Designing an antibody against ferredoxin

How does an antibody grip a surface that offers so few large side chains to hold? This site on ferredoxin centred on a loop rich in cysteine and glycine, beside helices bearing alanine, valine and a few polar residues. A binder had to make up for the water it displaced from the polar groups while fitting closely against the nonpolar ones.

The target sequence: MRIVLHERWKCIGCGACAAVAPDFWEMSDDGYADLKDCEREEVEEGVKETRKLKKEEEDENQNAADSCPAECIHVKDED

The starting antibody Fv: VH: QVQLVQSGAEVKKPGASVKVSCKAFGYTFTINIMHWVRQAPGQGLEWVGWIVLRRDETNYAQKFQGRVTMTRDTSISTAYMELSRLRSDDTAVYYCAREQPGTNAAGIWGQGTMVTVSS VL: DIQMTQSPSSVSASVGDRVTIACRASESVIVLLNWYQQRPGKAPQLLIYAASKLQSGVPSRFSGSGSGTDFTLTINSLQPEDFATYYCQQSYKTPYTFGGGTKLEIK

Co-folded model of the target and the binder:
């Protein structure tokens, strides 16, 4: 099972992820991106968001990762 | 209103360097990416690179790699682009352009800085 | 690099006409395609972002459509102030390349 991980502290608020994958990403009132329906954890650097992906959801989130100029979105295995 | 004001026109000889400044007025300087785009006389737009203002991270088009440096000074809300080892085909208007929050697009542009490189 | 091909390179039209401008990417940019207007002697101005979203303050006669590799800018009911050059730009992968431009001349 794959997950998508968002290092929200790296986000620059460009909106690319919300444009390419609107079912998973939206822009928050504070100007940064939020991962929808995620588990949210405060870590030392800031907010980390994670969400398990079905197989058919992987490509859409990989497009979001590829379009992120701050490289804050990662599609990876498990954890 | 947010506004970007660039430094004045420059005339340079081949082999020299030029540093163009871009000062932001109005609201938030550091949230997004500042792009640099050039336009040779009578030609189209060419993307030079971007700088992430919050983290001083850069990405340059390959043709400028090794000759361009983009920096910023957040204390005076100013971004810089320096181009070295100038050639006559670097003659162009150089624009800074700030990404509009949430759009992934350059929504606010400076007035442009003409850089002329001639022997 | 993703190449952006714009057509036509120029067009003449009358006030009130409908004009369409095409932009093709050499590979998919999904919806990360922007349109800019540049009036003579001026800096570019953003018209459309994310293929179809109208920038604040841009008249509703401008619209954008498309996804993947094929995109269109449409100007309905052309006005005298629309005399300008129009550029598409992909913002999916660096370098964020522009199309070659379309010069719109009003008769």
């Amino acid at each position: 099972m794959r997950i998508v991980l968002h290092e929200r502290w790296k986000c620059i608020g460009c909106g690319a992820c919300a444009a390419v994958a609107p079912d998973f990403w939206e822009m928050s009132d504070d100007g940064y991106a939020d991962l929808k329906d995620c588990e949210r954890e405060e870590v030392e650097e800031g907010v980390k968001e994670t969400r398990k992906l079905k197989k058919e959801e992987e490509d859409e989130n990989q497009n979001a990762a590829d379009s992120c100029p701050a490289e804050c979105i990662h599609v990876k295995d498990e954890d | 209103q947010v506004q970007l004001v660039q430094s004045g026109a420059e005339v340079k000889k081949p082999g020299a360097s030029v540093k163009v400044s871009c000062k932001a007025f109005g609201y938030t300087f550091t949230i997004n990416i500042m792009h640099w785009v050039r336009q040779a006389p009578g030609q189209g737009l060419e993307w030079v690179g971007w700088i992430v203002l919050r983290r001083d991270e850069t990405n340059y088009a390959q043709k400028f790699q090794g000759r361009v440096t983009m920096t910023r000074d957040t204390s005076i809300s100013t971004a810089y682009m320096e181009l070295s080892r100038l050639r006559s085909d670097d003659t162009a208007v150089y624009y800074c352009a700030r990404e509009q929050p949430g759009t992934n697009a350059a929504g606010i542009w400076g007035q442009g800085t003409m850089v002329t490189v001639s022997s | 690099d993703i190449q952006m091909t714009q057509s036509p390179s120029s067009v003449s039209a009358s006030v009130g006409d409908r004009v369409t401008i095409a932009c093709r990417a050499s590979e998919s940019v999904i919806v990360l395609l922007n349109w800019y207007q540049q009036r003579p002697g001026k800096a570019p101005q953003l018209l459309i972002y994310a293929a179809s979203k109208l920038q604040s303050g841009v008249p509703s006669r401008f619209s954008g459509s498309g996804s993947g590799t094929d995109f269109t800018l449409t100007i309905n009911s052309l006005q005298p102030e629309d005399f300008a050059t129009y550029y598409c730009q992909q913002s999916y992968k660096t370098p964020y390349t522009f199309g070659g431009g379309t010069k719109l001349e009003i008769k």

Every structure and effect on binding here came from a prediction model, so these were plausible guesses and not measurements. HC and LC mark the antibody's heavy and light chains, numbered sequentially and not by an antibody scheme. Residues without a chain label belong to ferredoxin.

In the starting model, the heavy chain faced the stretch from K10 to A16, along with P69. The light chain lay across the helical residues A16, A19, V20, N63, D66 and S67. A script made each candidate by swapping residues in the baseline, the best design up to that point.

1. The first candidate combined HC R54S/G102E with LC L32R. HC R54 had hydrogen-bonded to the C11 backbone, HC G102 had grazed G13 through G15, and LC L32 had rested on A16 and V20. Predicted affinity fell sharply, and the starting design stayed the baseline. The model could not place the antibody reliably, leaving no new contacts to read. A charge against a nonpolar patch, or a glutamate crowding the loop, could have been responsible.

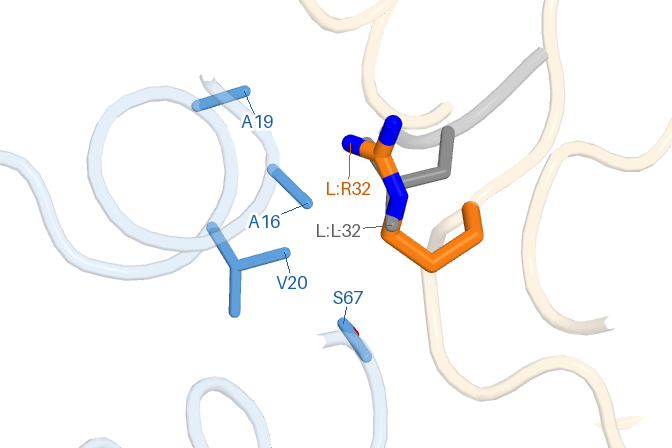
The LC L32R swap beside A16, A19, V20 and S67, with the old side chain in gray, the new one in orange and target residues in blue. Here and below, any dashes link polar atoms that lie close in one sampled model; the discussion ignores those that don't recur across predictions.

2. Next came HC W50V with LC Y92L/Y96V. HC W50 had leaned on P69, LC Y96 had brushed the same proline, and LC Y92 had covered D66 and S67. The swaps were predicted to be strongly deleterious and were dropped. No dependable binding arrangement emerged. Trading three aromatic rings for smaller side chains probably removed too much contact surface.

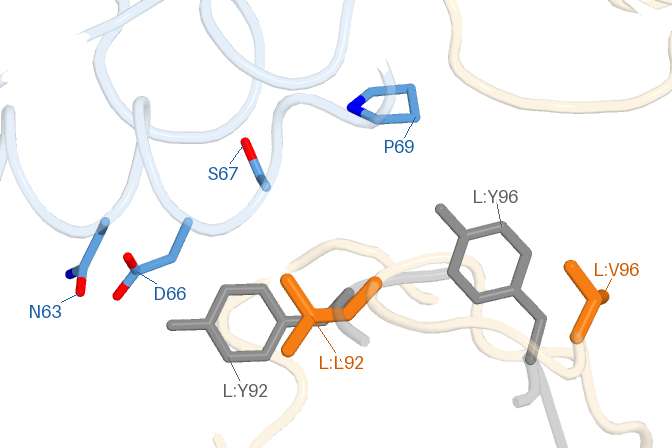
LC Y92L/Y96V with N63, D66, S67 and P69.

3. This candidate carried HC R55E/N104I and LC I30Y. HC R55 had bonded to the K10 backbone, HC N104 had paired backbones with C14 and touched A16, and LC I30 had met V20 and N63. The modelled interaction got weaker, so the baseline stood. HC E55 only skimmed W9, HC I104 touched C14 without the hydrogen bond, and LC Y30 kept V20 but lost N63. Neighbouring contacts shifted too, with HC E99 leaving C14 and LC L32 leaving V20. Lost backbone bonds and a displaced light chain were plausible causes.

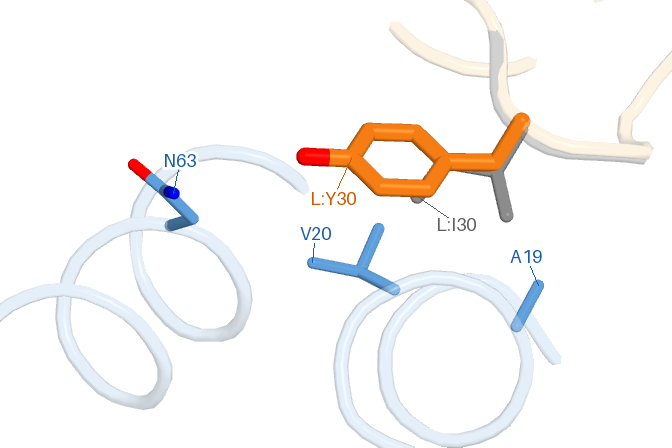
LC I30Y near A19, V20 and N63, with the old binder laid onto the new pose.

4. HC I33F/R54Y and LC L32F put rings at three positions. HC I33 had contacted I12, HC R54 the C11 backbone, and LC L32 both A16 and V20. Together they were predicted to destabilize the complex severely, and none was kept. With no trustworthy placement to inspect, crowding by the rigid rings was only a guess.

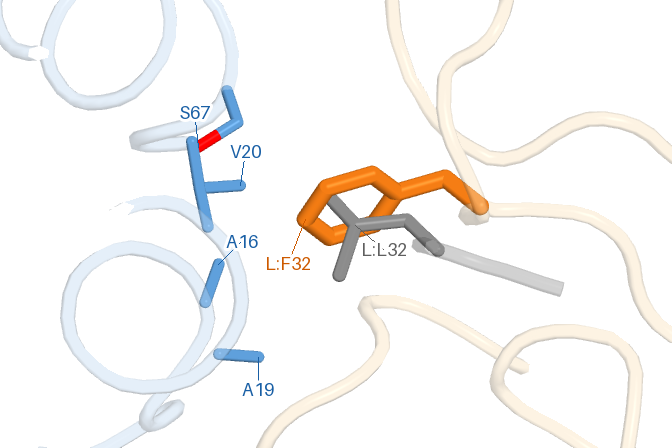
LC L32F facing A16, A19, V20 and S67.

5. HC I31T/R54K came with LC L32D. HC I31 had lightly touched I12, while HC R54 had bonded to C11 and LC L32 had covered A16 and V20. Predicted affinity dropped steeply, leaving the baseline unchanged. The model settled on no convincing complex. The aspartate was a natural suspect, because burying a carboxylate against alanine and valine strips away its water and offers nothing in return.

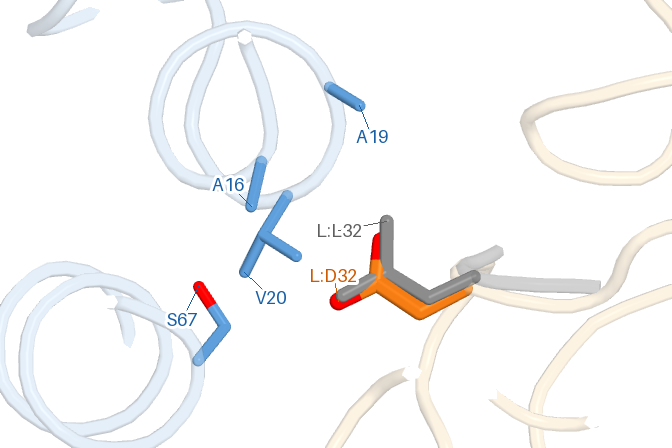
LC L32D alongside A16, A19, V20 and S67.

6. A single swap, HC I33M, changed a residue in the first heavy-chain loop that sat against I12. It was predicted to be beneficial, and this candidate became the baseline. The methionine also sat against I12, so the contacts did not explain the gain. Its flexible, unbranched side chain may have fitted the space more comfortably.

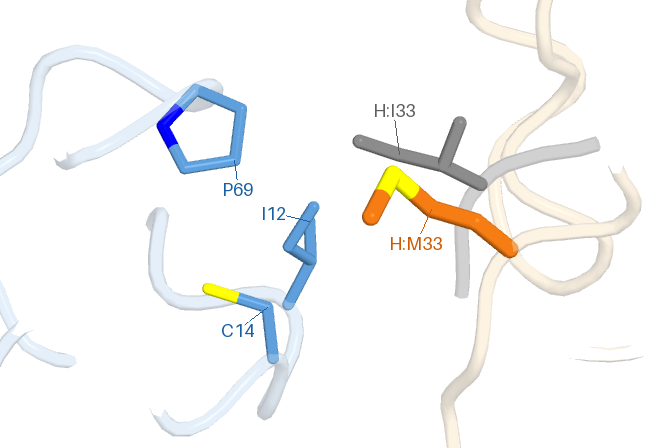
HC I33M among I12, C14 and P69.

7. HC W50V was then combined with LC V31Y/Y96V. In this baseline, HC W50 and LC Y96 only grazed P69, and LC V31 lay on A19. The modelled interaction got much weaker, and the candidate was set aside. Its position on the target was uncertain. It shared HC W50V and LC Y96V with candidate 2, suggesting that at least one of those rings supported the interface, although the new tyrosine could also have interfered.

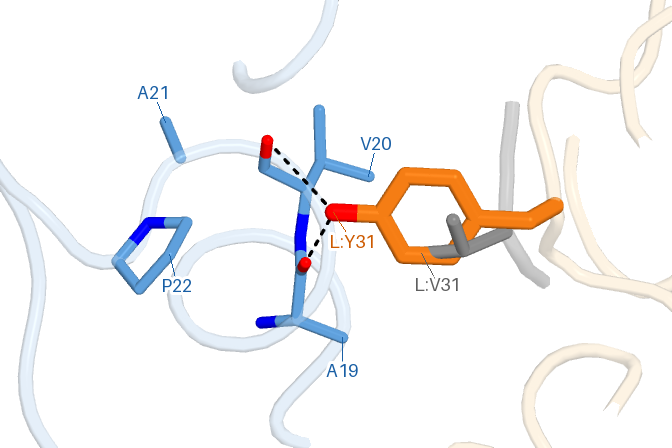
LC V31Y next to A19, V20, A21 and P22.

8. LC I30V/L32Y/Y96Q altered only the light chain. LC I30 had touched V20 and N63, LC L32 had touched A16 and V20, and LC Y96 had just reached P69. A large fall in predicted affinity left the baseline in place. The model offered no reliable geometry. Tyrosine may have been too bulky against the helix, but its effect could not be separated from the others.

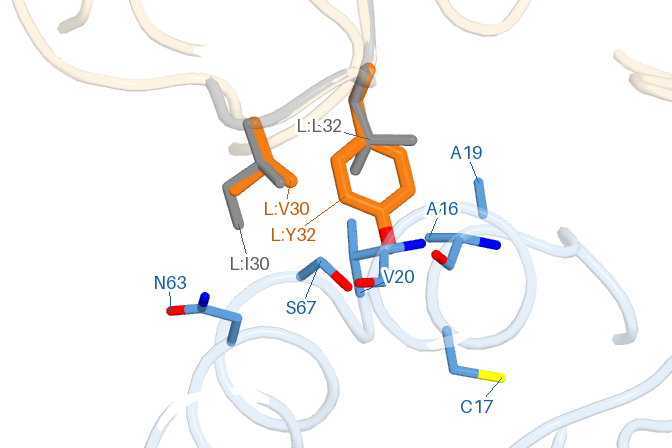
LC I30V/L32Y with A16, C17, A19, V20, N63 and S67, the variant laid onto the earlier design's pose.

9. LC I30L moved a branch in the side chain that met V20 and N63. The swap was predicted to be neutral, and the baseline kept its isoleucine. Leucine reached the same residues, so this spot apparently accepted either shape at the same size and hydrophobicity.

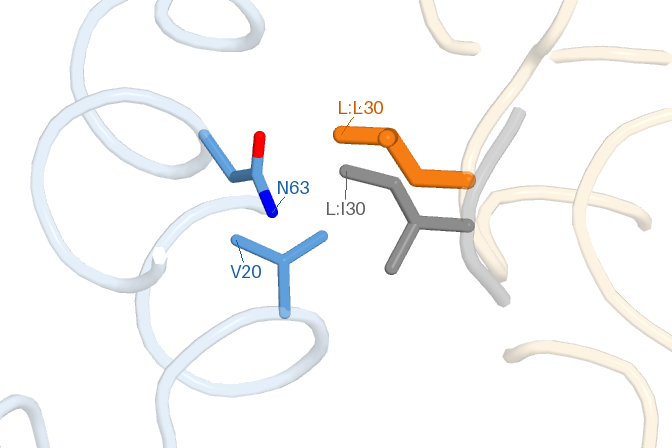
LC I30L beside V20 and N63.

10. HC E99L was joined by LC L32N/Y92R. HC E99 had lain against C14, LC L32 against A16 and V20, and LC Y92 against D66 and S67. This set was predicted to be highly deleterious and was discarded. No credible docking remained. Putting a polar group at LC 32 was one possible cause, and losing the ring at LC 92 was another.

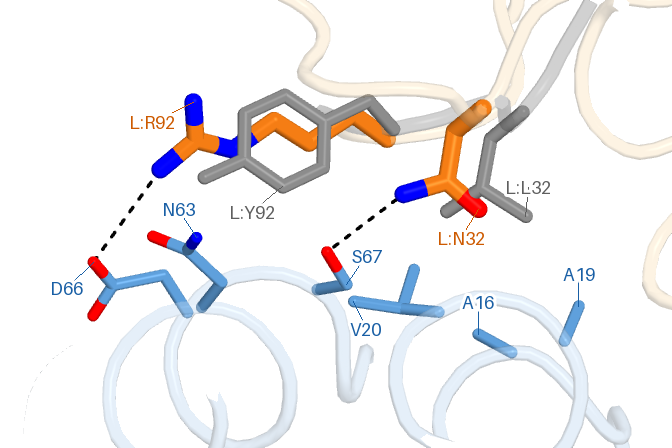
LC L32N/Y92R with A16, A19, V20, N63, D66 and S67.

11. The next candidate brought together HC V52I/E57D and LC Y92W. HC V52 had contacted I12, HC E57 had no consistent partner on the target, and LC Y92 had covered D66 and S67. Predicted affinity rose, and all three swaps entered the baseline. LC W92 extended the old contact to N63, HC I52 stayed on I12, and HC D57 remained unengaged. Nearby, HC R54 lost contact with Y32 but bonded to the K10 backbone, and HC R55 gained a bond to the A70 backbone. The broader ring and the added bonds could both have helped, though no swap was tested alone.

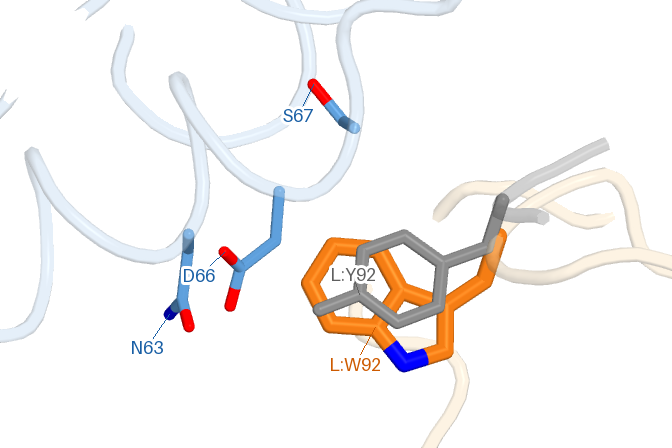
LC Y92W against N63, D66 and S67.

12. HC E99Q replaced an acid with an amide in the third heavy-chain loop, where the glutamate had touched C14. The swap was predicted to destabilize the complex and was not retained. Yet the glutamine kept that contact and added hydrogen bonds to the I12 and G13 backbone, while HC N104 lost A16. Perhaps the charge had helped to hold the antibody loop in shape. Extra hydrogen bonds did not guarantee a better design.

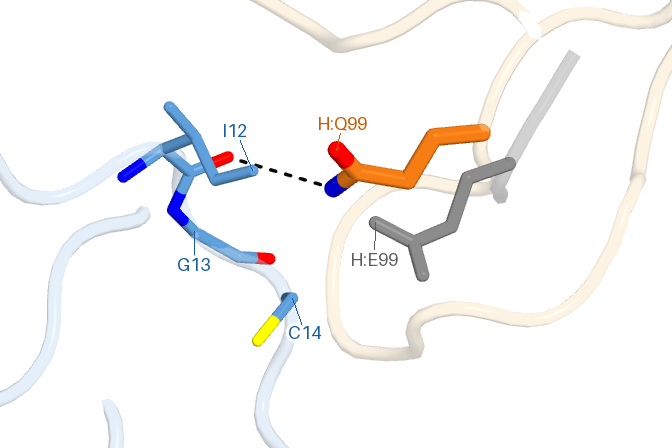
HC E99Q beside I12, G13 and C14.

13. HC N104W was paired with LC L32H/W92D. HC N104 had bonded to the C14 backbone and touched A16, LC L32 had met A16 and V20, and LC W92 had spanned N63, D66 and S67. The modelled interaction became far weaker, and the baseline held. The antibody could no longer be positioned with confidence. Crowding near A16 and repulsion between the new aspartate and D66 were both reasonable explanations.

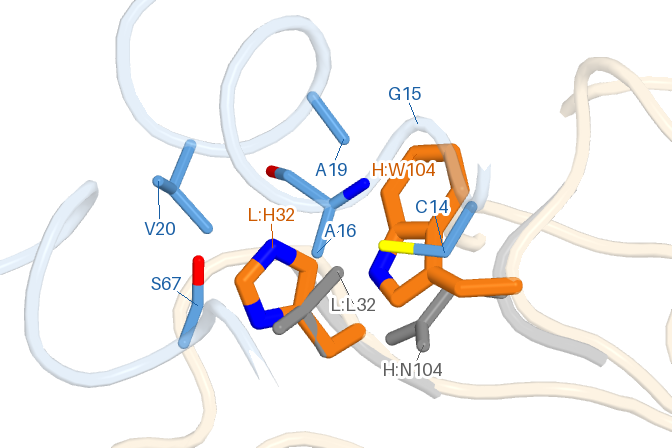
LC L32H and HC N104W near C14, G15, A16, A19, V20 and S67, the variant laid onto the earlier design's pose.

14. HC I31R/R54I/R55Y changed the side facing the start of the cysteine loop. HC I31 had only brushed I12, HC R54 had bonded to the backbone of K10 and C11, and HC R55 to that of K10 and A70. The combination was predicted to stabilize the complex and became the baseline. HC R31 now bonded to the W9 and C11 backbone and lay against I12 and Y32. HC Y55 kept the K10 bond and rested on K10 and I12, while HC I54 made no lasting contact. HC N32 also gained a bond to the I12 backbone, and HC I52 reached P69. Arginine seemed better placed at HC 31, where it could both donate hydrogen bonds and bury its long side chain, but the gain belonged to the set.

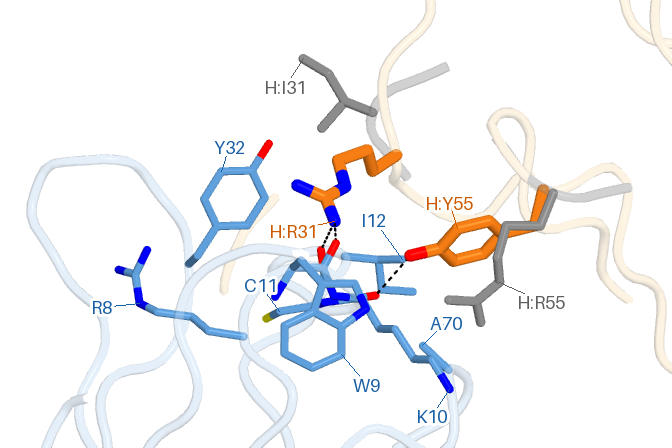
HC I31R/R55Y with R8 through I12, Y32 and A70.

15. HC R31N/Y55W/T103S followed. HC R31 had engaged W9, C11, I12 and Y32, HC Y55 had engaged K10 and I12, and HC T103 had paired backbones with C14. Predicted affinity fell, so the swaps were left behind. HC N31 touched and bonded to Y32 but no longer held the loop, HC W55 touched K10 without a hydrogen bond, and HC N32 lost its bond to I12. HC S103 preserved the C14 link. The loosened hold on the target backbone was the likely cost.

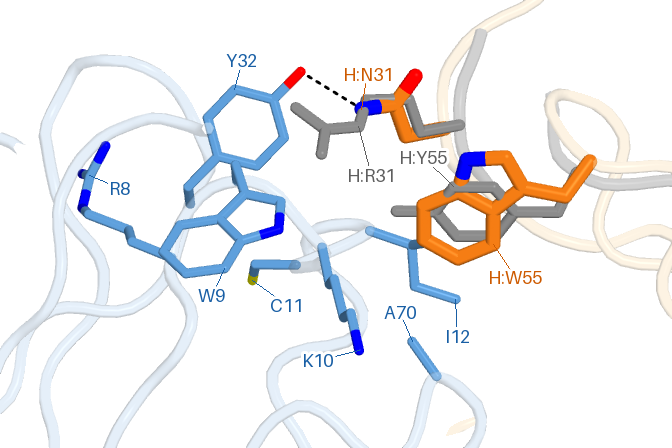
HC R31N/Y55W with R8 through I12, Y32 and A70.

16. HC Y55A/T103R came with LC Y96F. HC Y55 had held K10 and I12, HC T103 had bonded to C14, and LC Y96 had no persistent target contact. The candidate was predicted to be deleterious and did not replace the baseline. Neither HC A55 nor LC F96 engaged the target, and HC E99 lost C14. HC R103 kept its bond, as a main-chain interaction can when the side chain changes. Removing the tyrosine at HC 55 was the most direct explanation, though not an isolated one.

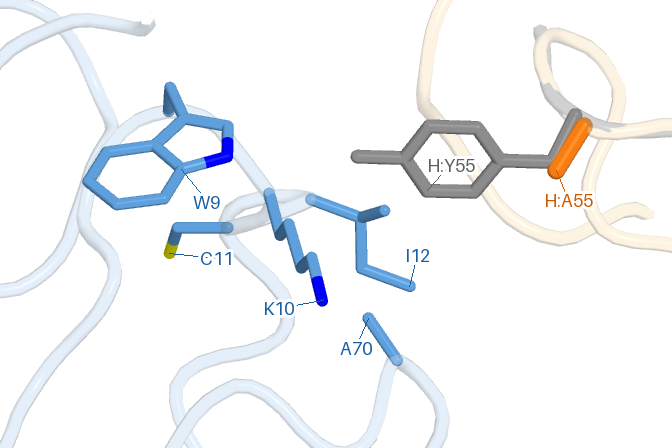
HC Y55A near W9, K10, C11, I12 and A70.

The best design was candidate 14, carrying HC I31R/I33M/V52I/R54I/R55Y/E57D and LC Y92W. Its modelled interaction was far stronger than that of the starting antibody, and its interface was predicted with confidence.

The final sequence: VH: QVQLVQSGAEVKKPGASVKVSCKAFGYTFTRNMMHWVRQAPGQGLEWVGWIILIYDDTNYAQKFQGRVTMTRDTSISTAYMELSRLRSDDTAVYYCAREQPGTNAAGIWGQGTMVTVSS VL: DIQMTQSPSSVSASVGDRVTIACRASESVIVLLNWYQQRPGKAPQLLIYAASKLQSGVPSRFSGSGSGTDFTLTINSLQPEDFATYYCQQSWKTPYTFGGGTKLEIK

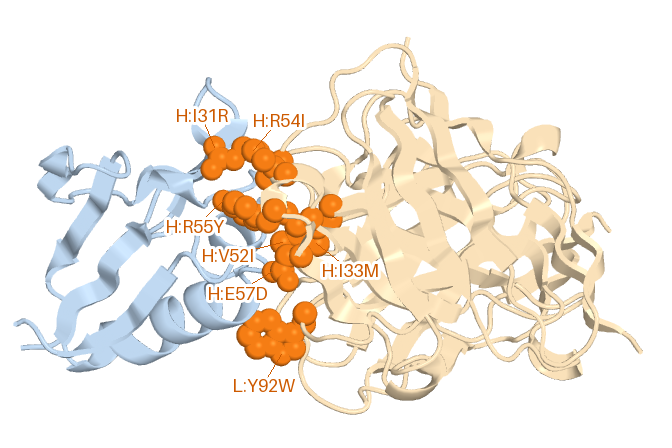
The whole final complex, with ferredoxin in pale blue, the antibody in pale orange and side chains that differ from the start as orange spheres.

So what did this target want? The predictions favored a heavy chain that hydrogen-bonded to the target backbone from W9 to C14. That meant a long donor, arginine, at HC 31 and a tyrosine at HC 55, supported by HC N32 and by the main chain of HC G102, T103 and N104. Around I12 and P69 they favored nonpolar side chains, namely HC M33, which ended up against P69, HC W50 and HC I52. At HC 99, glutamate was preferred to glutamine.

On the helices, the predictions favored aliphatic residues at LC 30 to 32, with isoleucine or leucine serving at LC 30, and a broad aromatic ring at LC 92. They argued against shortening HC R31 or HC Y55, replacing HC N104 with a bulky hydrophobe, or removing the rings of HC W50 and LC Y96 together. Every candidate with a charged, polar or aromatic replacement for LC L32 fared far worse. Those swaps always came with others, but the pattern favored keeping leucine against A16 and V20.